# An antibody Fv against isoleucine–tRNA ligase

The target, from isoleucine–tRNA ligase of Nitrolancea hollandica: MLVEIKSRPGYSVAEDRDFIVALDLTITPELHLEGLARDFVRGVQDARKNAGLKIEDTITTVYQVTGEAAEAIERFSEYIKAETLSVDLRPGTPGDGMHVEQVKVGKYPVAIGIQVTGKPKETD

The starting antibody Fv: VH: EVKLEESGGGLVQPGGSMKLSCVASGFDFSIYIINWVRQSPEKGLEWVAEIWTLTPNSVTYYAESVKGRFTISSDKSKRSVYLQMNNLRAEDTGIYFCSLYLDYFEYWGQGTLVTVSS VL: QAVVTQESALTTSPGETVTLTCRSSTGAVTYDNYPNWVQEKPDHLFTGLIGGATNRSPGVPARFSGSLIGDKAALTITGAQTDDEAIYFCALYINDQYVFGGGTKLTVL

Folding the sequences together gives this model.
């Protein structure tokens, strides 16, 4: 298969740009799952804002989903924890006292519950 | 054993209304995206609406051709999903199926026929 | 307006391998389109076969496999059986909704 060089609308393409790598239209199974993980991160970040959490708050995150969306969350769990400040990220039914939202991860509905874990001690 | 059963179809005049039901038995359908899909000779299979029920307020989506006229809803205690169809048109004629989706359109009912004709 | 295109009809024989294809008017079919294959047998008996391009539904025989080939989704039946005679629909997730193809009538003679 011949490799095609394509530009974004309104831009010129130079031959020494890394543009070809950025224009690879092939979605691999790994890239697809990574995309789902990023969708989940956005969902939790939105839930933090809607719950009125401070930027530095750490949370427990509980999620209810099955299928490949569950696989994506499990595989990328360290990335998700870091991006959402989740000290705990586990499957289950969101419990009483949590802020609960439904988000879309790819095409999958995911119920998430978040709860502040308590403030880190100030000082030192 | 998993079972889906649609009901409520029949003959209706253009501009009329009809409510379809889908009853699930043998499992908890709450983790699925629940869909209405219709089939007609003219258009083949056409996705109509979906509902997910995992949050206190269910989230719904509709095909553009039915938006504003159809309403999907559920009653978890009865394991039922409904499709309220208003202002029906001849092009809404078809067999209406409910289908449960998570990773695939895993479960399908047998369908209920809706005929919109004078 | 997205259009999903399938072969209208294909004929095969018992024991043969046949491949059905599914194309999108909006571009190459990828895993982000969640390609699905659904079988319809007489009297509107629908069975979900494949989701997410490659994931076989529980209870579906291993002779059914899904893949992405070039710009299309594909359903391959390896060792077709007379009982596989049916209409096969492809569905692609495009712009937050599923779009079904017109279906492929598979005849097994």

The site includes a strand region bearing Gln102, Lys104, Tyr108 and Pro109, the loop residues Thr66 and Lys107, and a patch running from Ile27 to the helical His32. Heavy- and light-chain residues carry the prefixes H: and L:, and unprefixed residues are the target's. Numbering is sequential along each chain and follows no antibody scheme.

All structures and binding outcomes here are computed, and none is measured. Each mutant is built on and compared with the reference, the best design so far.

## H:Trp52Leu

Carrying leucine in place of H:Trp52, the binder is predicted to bind about as well as the reference. The indole lies against Gln102, Lys104 and Pro109, whereas leucine meets Val65 and Thr66. One set of packing partners may compensate for the other.

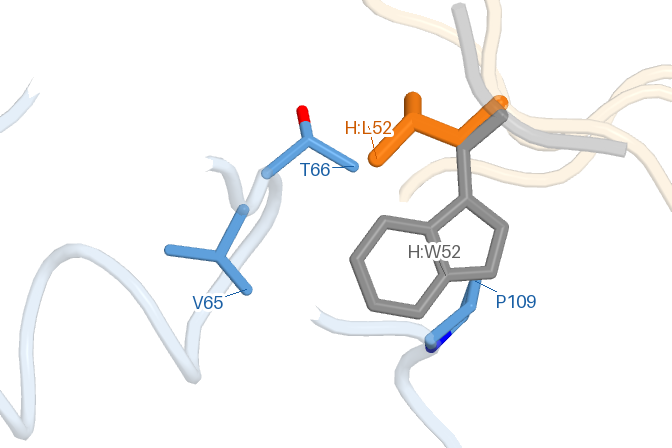
Leucine in place of H:Trp52 near Val65, Thr66 and Pro109, with the old side chain gray, the new one orange and target residues blue. In every panel, a dashed line is a polar contact in that particular model; some don't hold up in repeat predictions, and the text doesn't count them.

## L:Tyr93Gly

Once glycine stands in place of L:Tyr93, the modelled interaction is weakened. The tyrosine hydrogen-bonds to Lys104 and rests against Lys107. Glycine can supply neither contact and may loosen the loop, although the mutant cannot be placed reliably on the target.

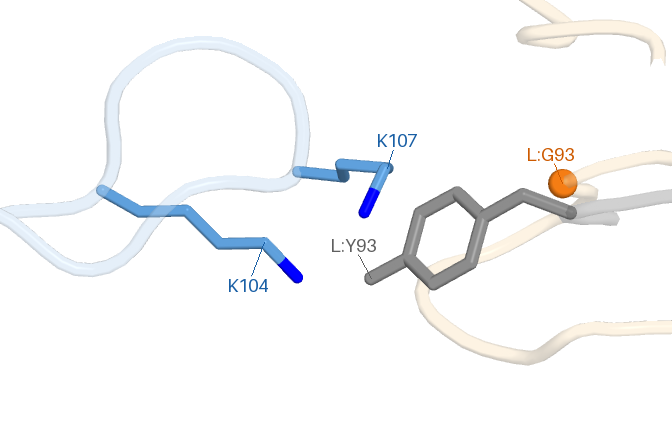
Glycine in place of L:Tyr93, with Lys104 and Lys107.

## L:Tyr93Phe

For this binder, phenylalanine in place of L:Tyr93 is predicted to be neutral. The hydrogen bond to Lys104 goes, but the ring stays against Lys107. Taken with the glycine mutant, this suggests that the ring matters more than its hydroxyl.

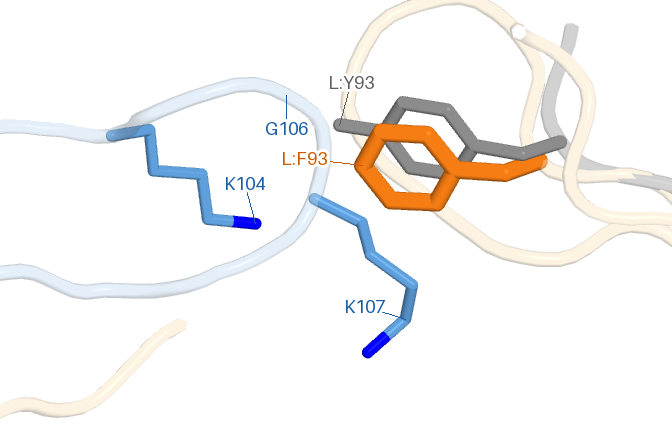
Phenylalanine in place of L:Tyr93, with Lys104, Gly106 and Lys107.

## H:Tyr101Arg, H:Asp103Gly, L:Tyr34Ala

The mutant with arginine in place of H:Tyr101, glycine in place of H:Asp103 and alanine in place of L:Tyr34 shows far poorer predicted binding. In the reference, both tyrosines touch Lys107, and the aspartate hydrogen-bonds to Tyr108. L:Tyr34 also contacts His32 and Tyr108 and bonds to the Lys107 backbone. No dependable pose emerges, plausibly because so much of this cluster is removed.

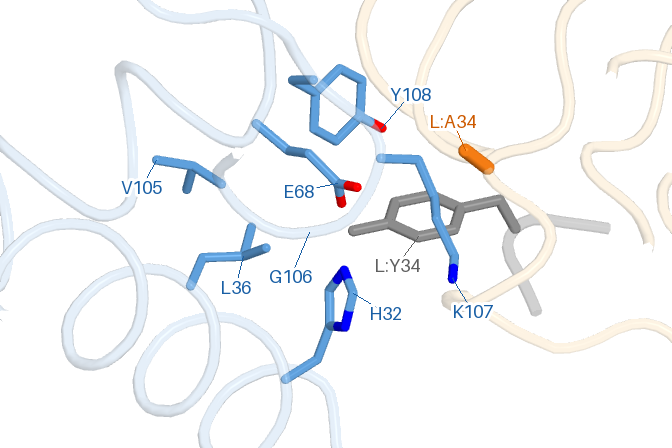
Alanine in place of L:Tyr34, with His32, Lys107 and Tyr108.

## H:Asp103Ile, L:Asp32Glu, L:Tyr34His

With isoleucine in place of H:Asp103, glutamate in place of L:Asp32 and histidine in place of L:Tyr34, the binder is predicted to bind much more loosely. Isoleucine cannot repeat the side-chain bond to Tyr108, glutamate lengthens the partner of His32, and histidine is shorter than the tyrosine that reaches Lys107. Any of these could contribute, and the pose is again uncertain.

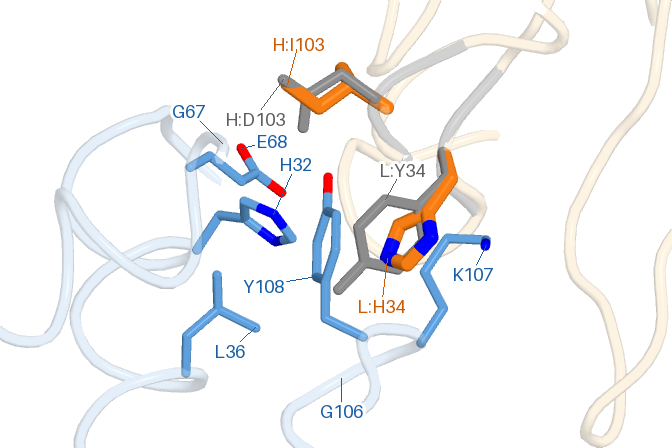
Histidine in place of L:Tyr34 and isoleucine in place of H:Asp103, with His32, Lys107 and Tyr108.

## L:Asp96Glu

The complex bearing glutamate in place of L:Asp96 is expected to be about as tight as the reference complex. Both acids only graze Lys104, so the extra methylene appears to add little.

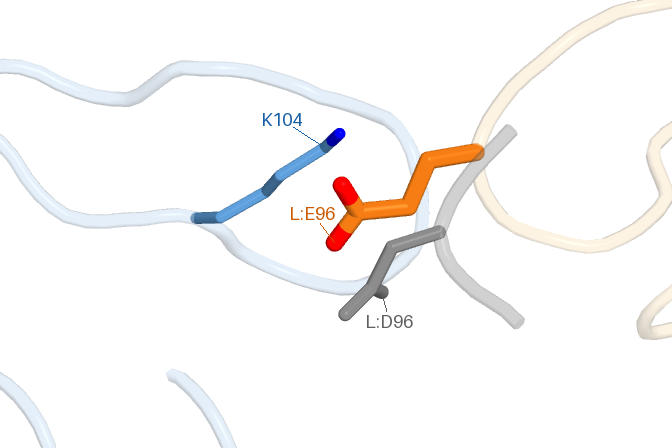
Glutamate in place of L:Asp96, with Lys104.

## H:Ile31Gln, H:Trp52His, L:Tyr31Trp, L:Asp32His

Carrying glutamine in place of H:Ile31, histidine in place of both H:Trp52 and L:Asp32, and tryptophan in place of L:Tyr31, the binder is essentially unchanged in predicted binding. The pose shifts, H:Gln31 gains a backbone hydrogen bond with Thr66, and H:His52 retains only Pro109 as a partner. L:Trp31 still covers Thr28, Pro29 and His32, while L:His32 preserves a hydrogen bond to the target's His32. Gains and losses may cancel.

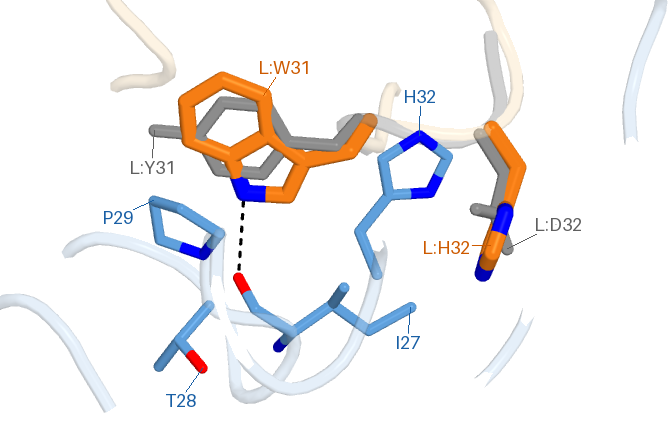
Tryptophan in place of L:Tyr31 and histidine in place of L:Asp32, with Thr28, Pro29 and His32.

## H:Thr55Pro

Once proline stands in place of H:Thr55, the modelled interaction is strengthened. Threonine hydrogen-bonds to Gln102. Proline engages the same residue through a backbone hydrogen bond and adds packing against Gln64 and Ala111, while neighbouring H:Leu54 reaches Pro109. The ring probably both supplies nonpolar surface and holds the loop in a suitable shape. This mutant becomes the reference.

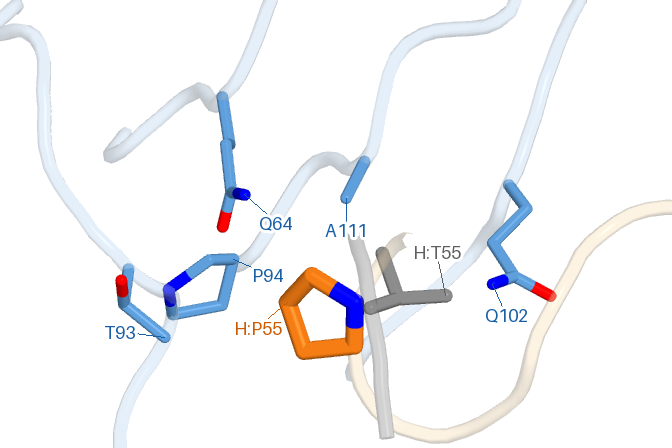
Proline in place of H:Thr55, with Gln64, Gln102 and Ala111.

## H:Ile31Gly, H:Pro56Asn, L:Tyr31Trp

For this binder, glycine in place of H:Ile31, asparagine in place of H:Pro56 and tryptophan in place of L:Tyr31 are together predicted to hinder binding severely. Glycine gives up most of the contact with Thr66, and asparagine leaves Gln102. Tryptophan bonds to the Ile27 backbone but loses Pro29. In the shifted pose, H:Pro55 also loses its hold on Gln64 and Gln102, suggesting a disturbed CDR-H2 loop.

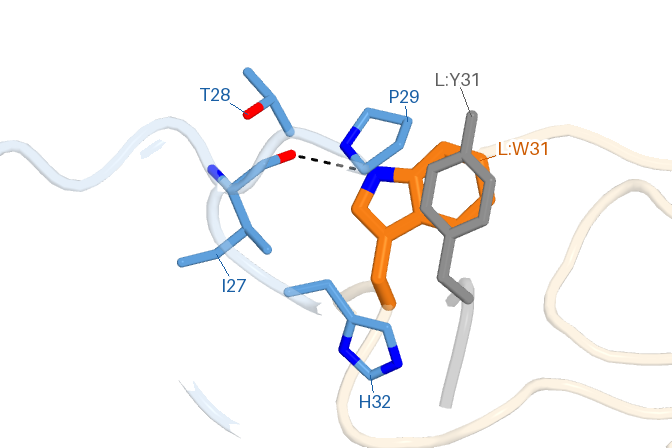
Tryptophan in place of L:Tyr31, with Ile27, Thr28, Pro29 and His32.

## H:Tyr101Arg, L:Tyr93Phe, L:Asp96Tyr

The mutant with arginine in place of H:Tyr101, phenylalanine in place of L:Tyr93 and tyrosine in place of L:Asp96 shows much poorer computed binding. Arginine brings a positive charge close to Lys107. L:Tyr96 gains packing and a backbone hydrogen bond with Lys104, but removes a negative charge nearby. Since L:Phe93 alone is tolerated in the starting design, the charge changes beside these lysines are the likelier cause.

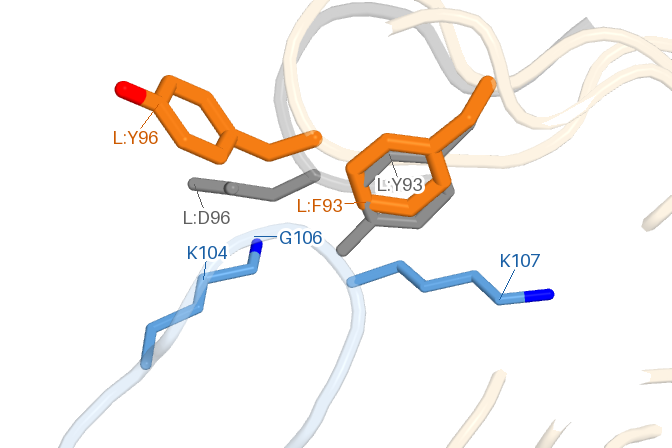
Phenylalanine in place of L:Tyr93 and tyrosine in place of L:Asp96, with Lys104 and Lys107.

## H:Pro56Asp

With aspartate in place of H:Pro56, the binder is expected to bind more loosely. Proline lies against Gln102, whereas aspartate merely brushes Thr93. As in the asparagine-containing mutant, H:Pro55 parts from Gln64 and Gln102, and H:Leu54 from Pro109. This single replacement supports the inference that H:Pro56 positions its neighbours.

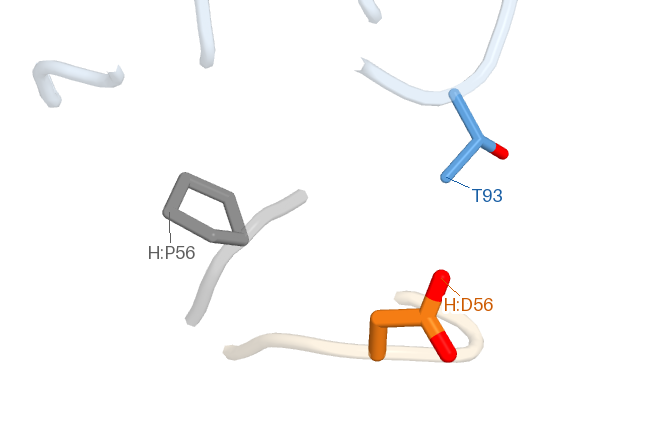
Aspartate in place of H:Pro56, with Thr93.

## H:Ile31Leu, H:Leu102Ser, L:Thr54Ile

The complex bearing leucine in place of H:Ile31, serine in place of H:Leu102 and isoleucine in place of L:Thr54 is predicted to be tighter than the reference complex. H:Leu31 exchanges packing on Thr66 for a backbone hydrogen bond, and H:Ser102 makes one with Tyr108, where leucine has only glancing contact. L:Ile54 lays a nonpolar side chain against Pro29, which threonine does not engage. The individual contributions cannot be separated, and all three pass into the new reference.

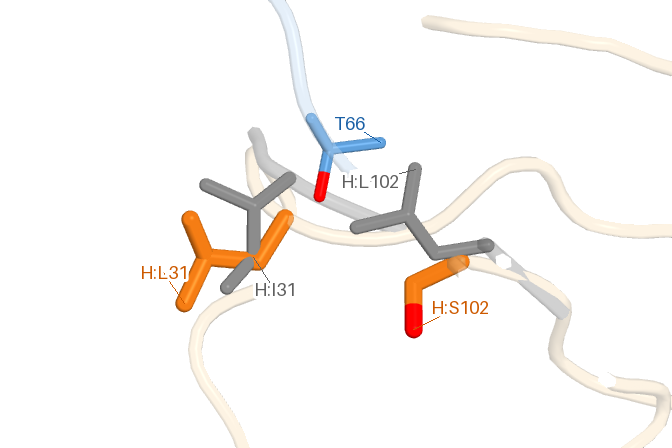
Serine in place of H:Leu102 and leucine in place of H:Ile31, with Thr66.

## H:Tyr101Asn, H:Asp103Ser, L:Tyr31Val

Carrying asparagine in place of H:Tyr101, serine in place of H:Asp103 and valine in place of L:Tyr31, the binder is greatly impaired in predicted binding. Asparagine hydrogen-bonds to Lys107 but forfeits the ring's packing on Lys107 and Tyr108. Serine loses the aspartate's contacts with Gly67, Glu68 and Tyr108, and valine touches Ile27 instead of Thr28, Pro29 and His32. The smaller side chains probably leave too much surface uncovered.

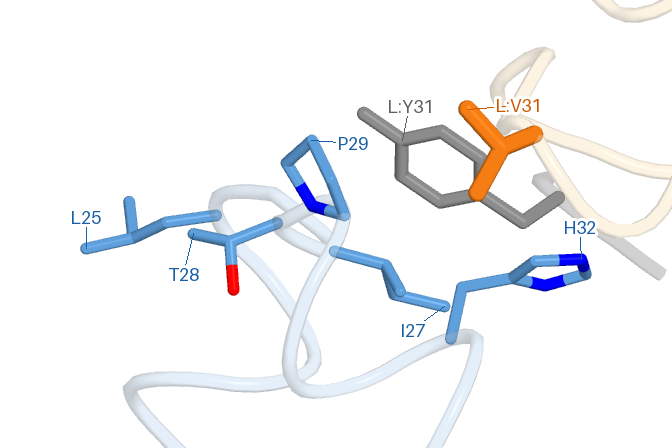
Valine in place of L:Tyr31, with Ile27, Thr28, Pro29 and His32.

## H:Pro55Val, H:Ser102Leu, L:Ile54Thr

Once valine stands in place of H:Pro55, leucine in place of H:Ser102 and threonine in place of L:Ile54, the modelled interaction is badly undermined. Valine touches Gln102 and Ala111 but lacks proline's backbone bond and its contact with Pro94. The other replacements restore starting residues: threonine releases Pro29, and leucine trades the backbone bond with Tyr108 for one with Lys107, packing on Gly67 and Tyr108. The loss may reflect several earlier gains being undone together.

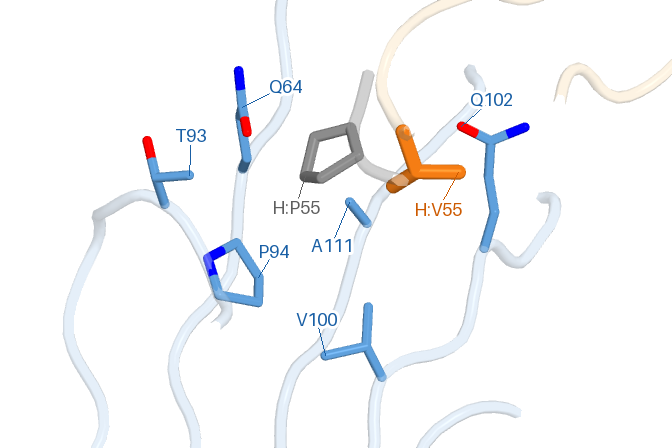
Valine in place of H:Pro55, with Pro94, Gln102 and Ala111.

## H:Ser58Asp

For this binder, aspartate in place of H:Ser58 is expected to make little difference to binding. Neither residue makes a lasting contact with the target, which probably explains the tolerance.

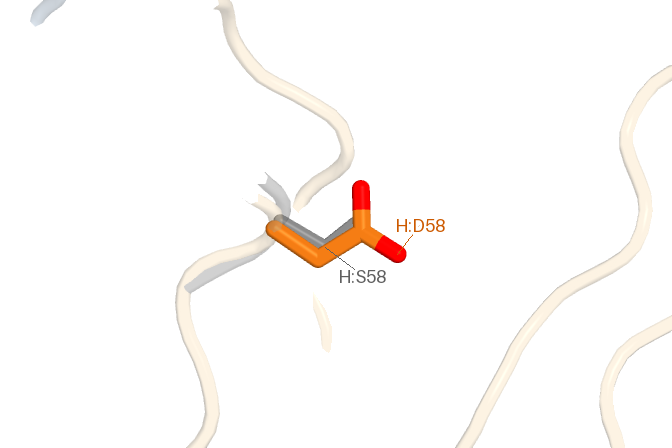
Aspartate in place of H:Ser58, with no target residue near enough to be drawn.

## H:Ile33Gly, H:Tyr101Phe, L:Asn55Lys, L:Tyr98Trp

The mutant with glycine in place of H:Ile33, phenylalanine in place of H:Tyr101, lysine in place of L:Asn55 and tryptophan in place of L:Tyr98 shows better predicted binding. Where asparagine hydrogen-bonds to Glu68, lysine forms salt bridges with Glu68 and Glu71. H:Phe101 keeps a ring against Lys107 and Tyr108, and L:Trp98 keeps one against Lys107. Glycine surrenders only marginal contacts and may make room, as H:Glu50 now pairs with Lys107 and H:Trp52 reaches Tyr108. Better charge pairing is a plausible explanation, though no replacement is isolated. This mutant becomes the reference.

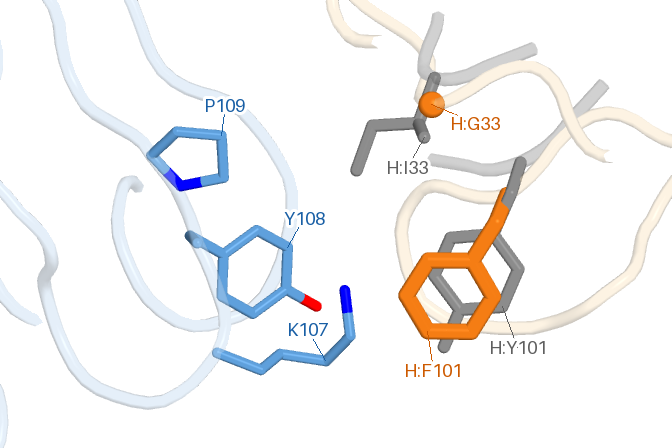
Phenylalanine in place of H:Tyr101 and glycine in place of H:Ile33, with Lys107, Tyr108 and Pro109.

## H:Leu31Ile, H:Pro56Phe, H:Asp103Leu, L:Tyr93Gln

With isoleucine in place of H:Leu31, phenylalanine in place of H:Pro56, leucine in place of H:Asp103 and glutamine in place of L:Tyr93, the binder is predicted to bind more loosely. Isoleucine keeps the backbone bond with Thr66. Phenylalanine moves from Gln102 to Pro94 and Val100, and H:Pro55 again loses its bond with Gln102. Leucine touches Gly67 and Glu68 without the aspartate's hydrogen bond, and glutamine retains Lys107 but loses Lys104. The cost may be shared among these changes.

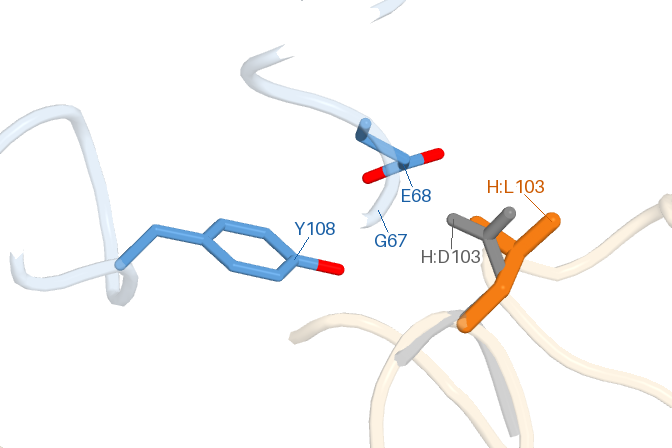
Leucine in place of H:Asp103, with Gly67, Glu68 and Tyr108.

## What the target asks of a binder

The best design carries H:Leu31, H:Gly33, H:Pro55, H:Phe101, H:Ser102, L:Ile54, L:Lys55 and L:Trp98. It is predicted to bind far better than the starting Fv, through a confidently modelled interface.

Its sequence: VH: EVKLEESGGGLVQPGGSMKLSCVASGFDFSLYGINWVRQSPEKGLEWVAEIWTLPPNSVTYYAESVKGRFTISSDKSKRSVYLQMNNLRAEDTGIYFCSLFSDYFEYWGQGTLVTVSS VL: QAVVTQESALTTSPGETVTLTCRSSTGAVTYDNYPNWVQEKPDHLFTGLIGGAIKRSPGVPARFSGSLIGDKAALTITGAQTDDEAIYFCALYINDQWVFGGGTKLTVL

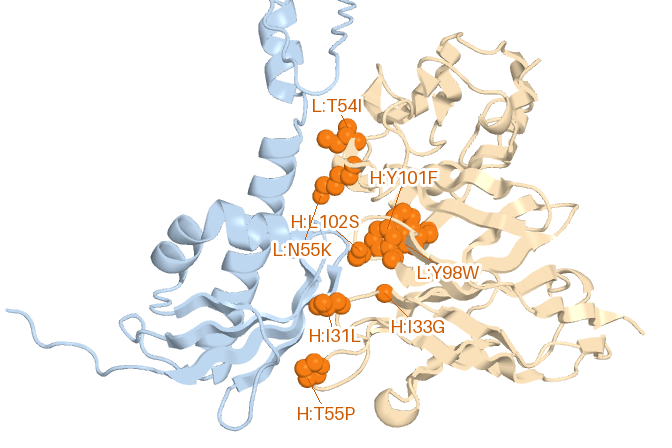
The final complex, with the target pale blue, the binder pale orange and side chains that differ from the start as orange spheres.

The predictions favor aromatic rings around Lys107, supplied by H:Phe101, L:Tyr34, L:Tyr93 and L:Trp98, with the hydroxyl apparently dispensable at L:93 and H:101. Near Gln102 they favor proline at both H:55 and H:56, each supported by a single replacement.

Evidence from combined replacements is less direct. It favors an aromatic at L:31 and a nonpolar residue at L:54 against the Pro29 patch, backbone hydrogen bonds from H:31 and H:102 to Thr66 and Tyr108, and aspartate at H:103. Complementary charges complete the modelled interface: L:Lys55 faces Glu68 and Glu71, H:Glu50 faces Lys107, and L:Asp96 faces Lys104.

H:52 and H:58 tolerate some change, as does L:96 between acids. The predictions argue against placing a positive charge beside Lys107, stripping away the rings around it, or disturbing the paired prolines of CDR-H2.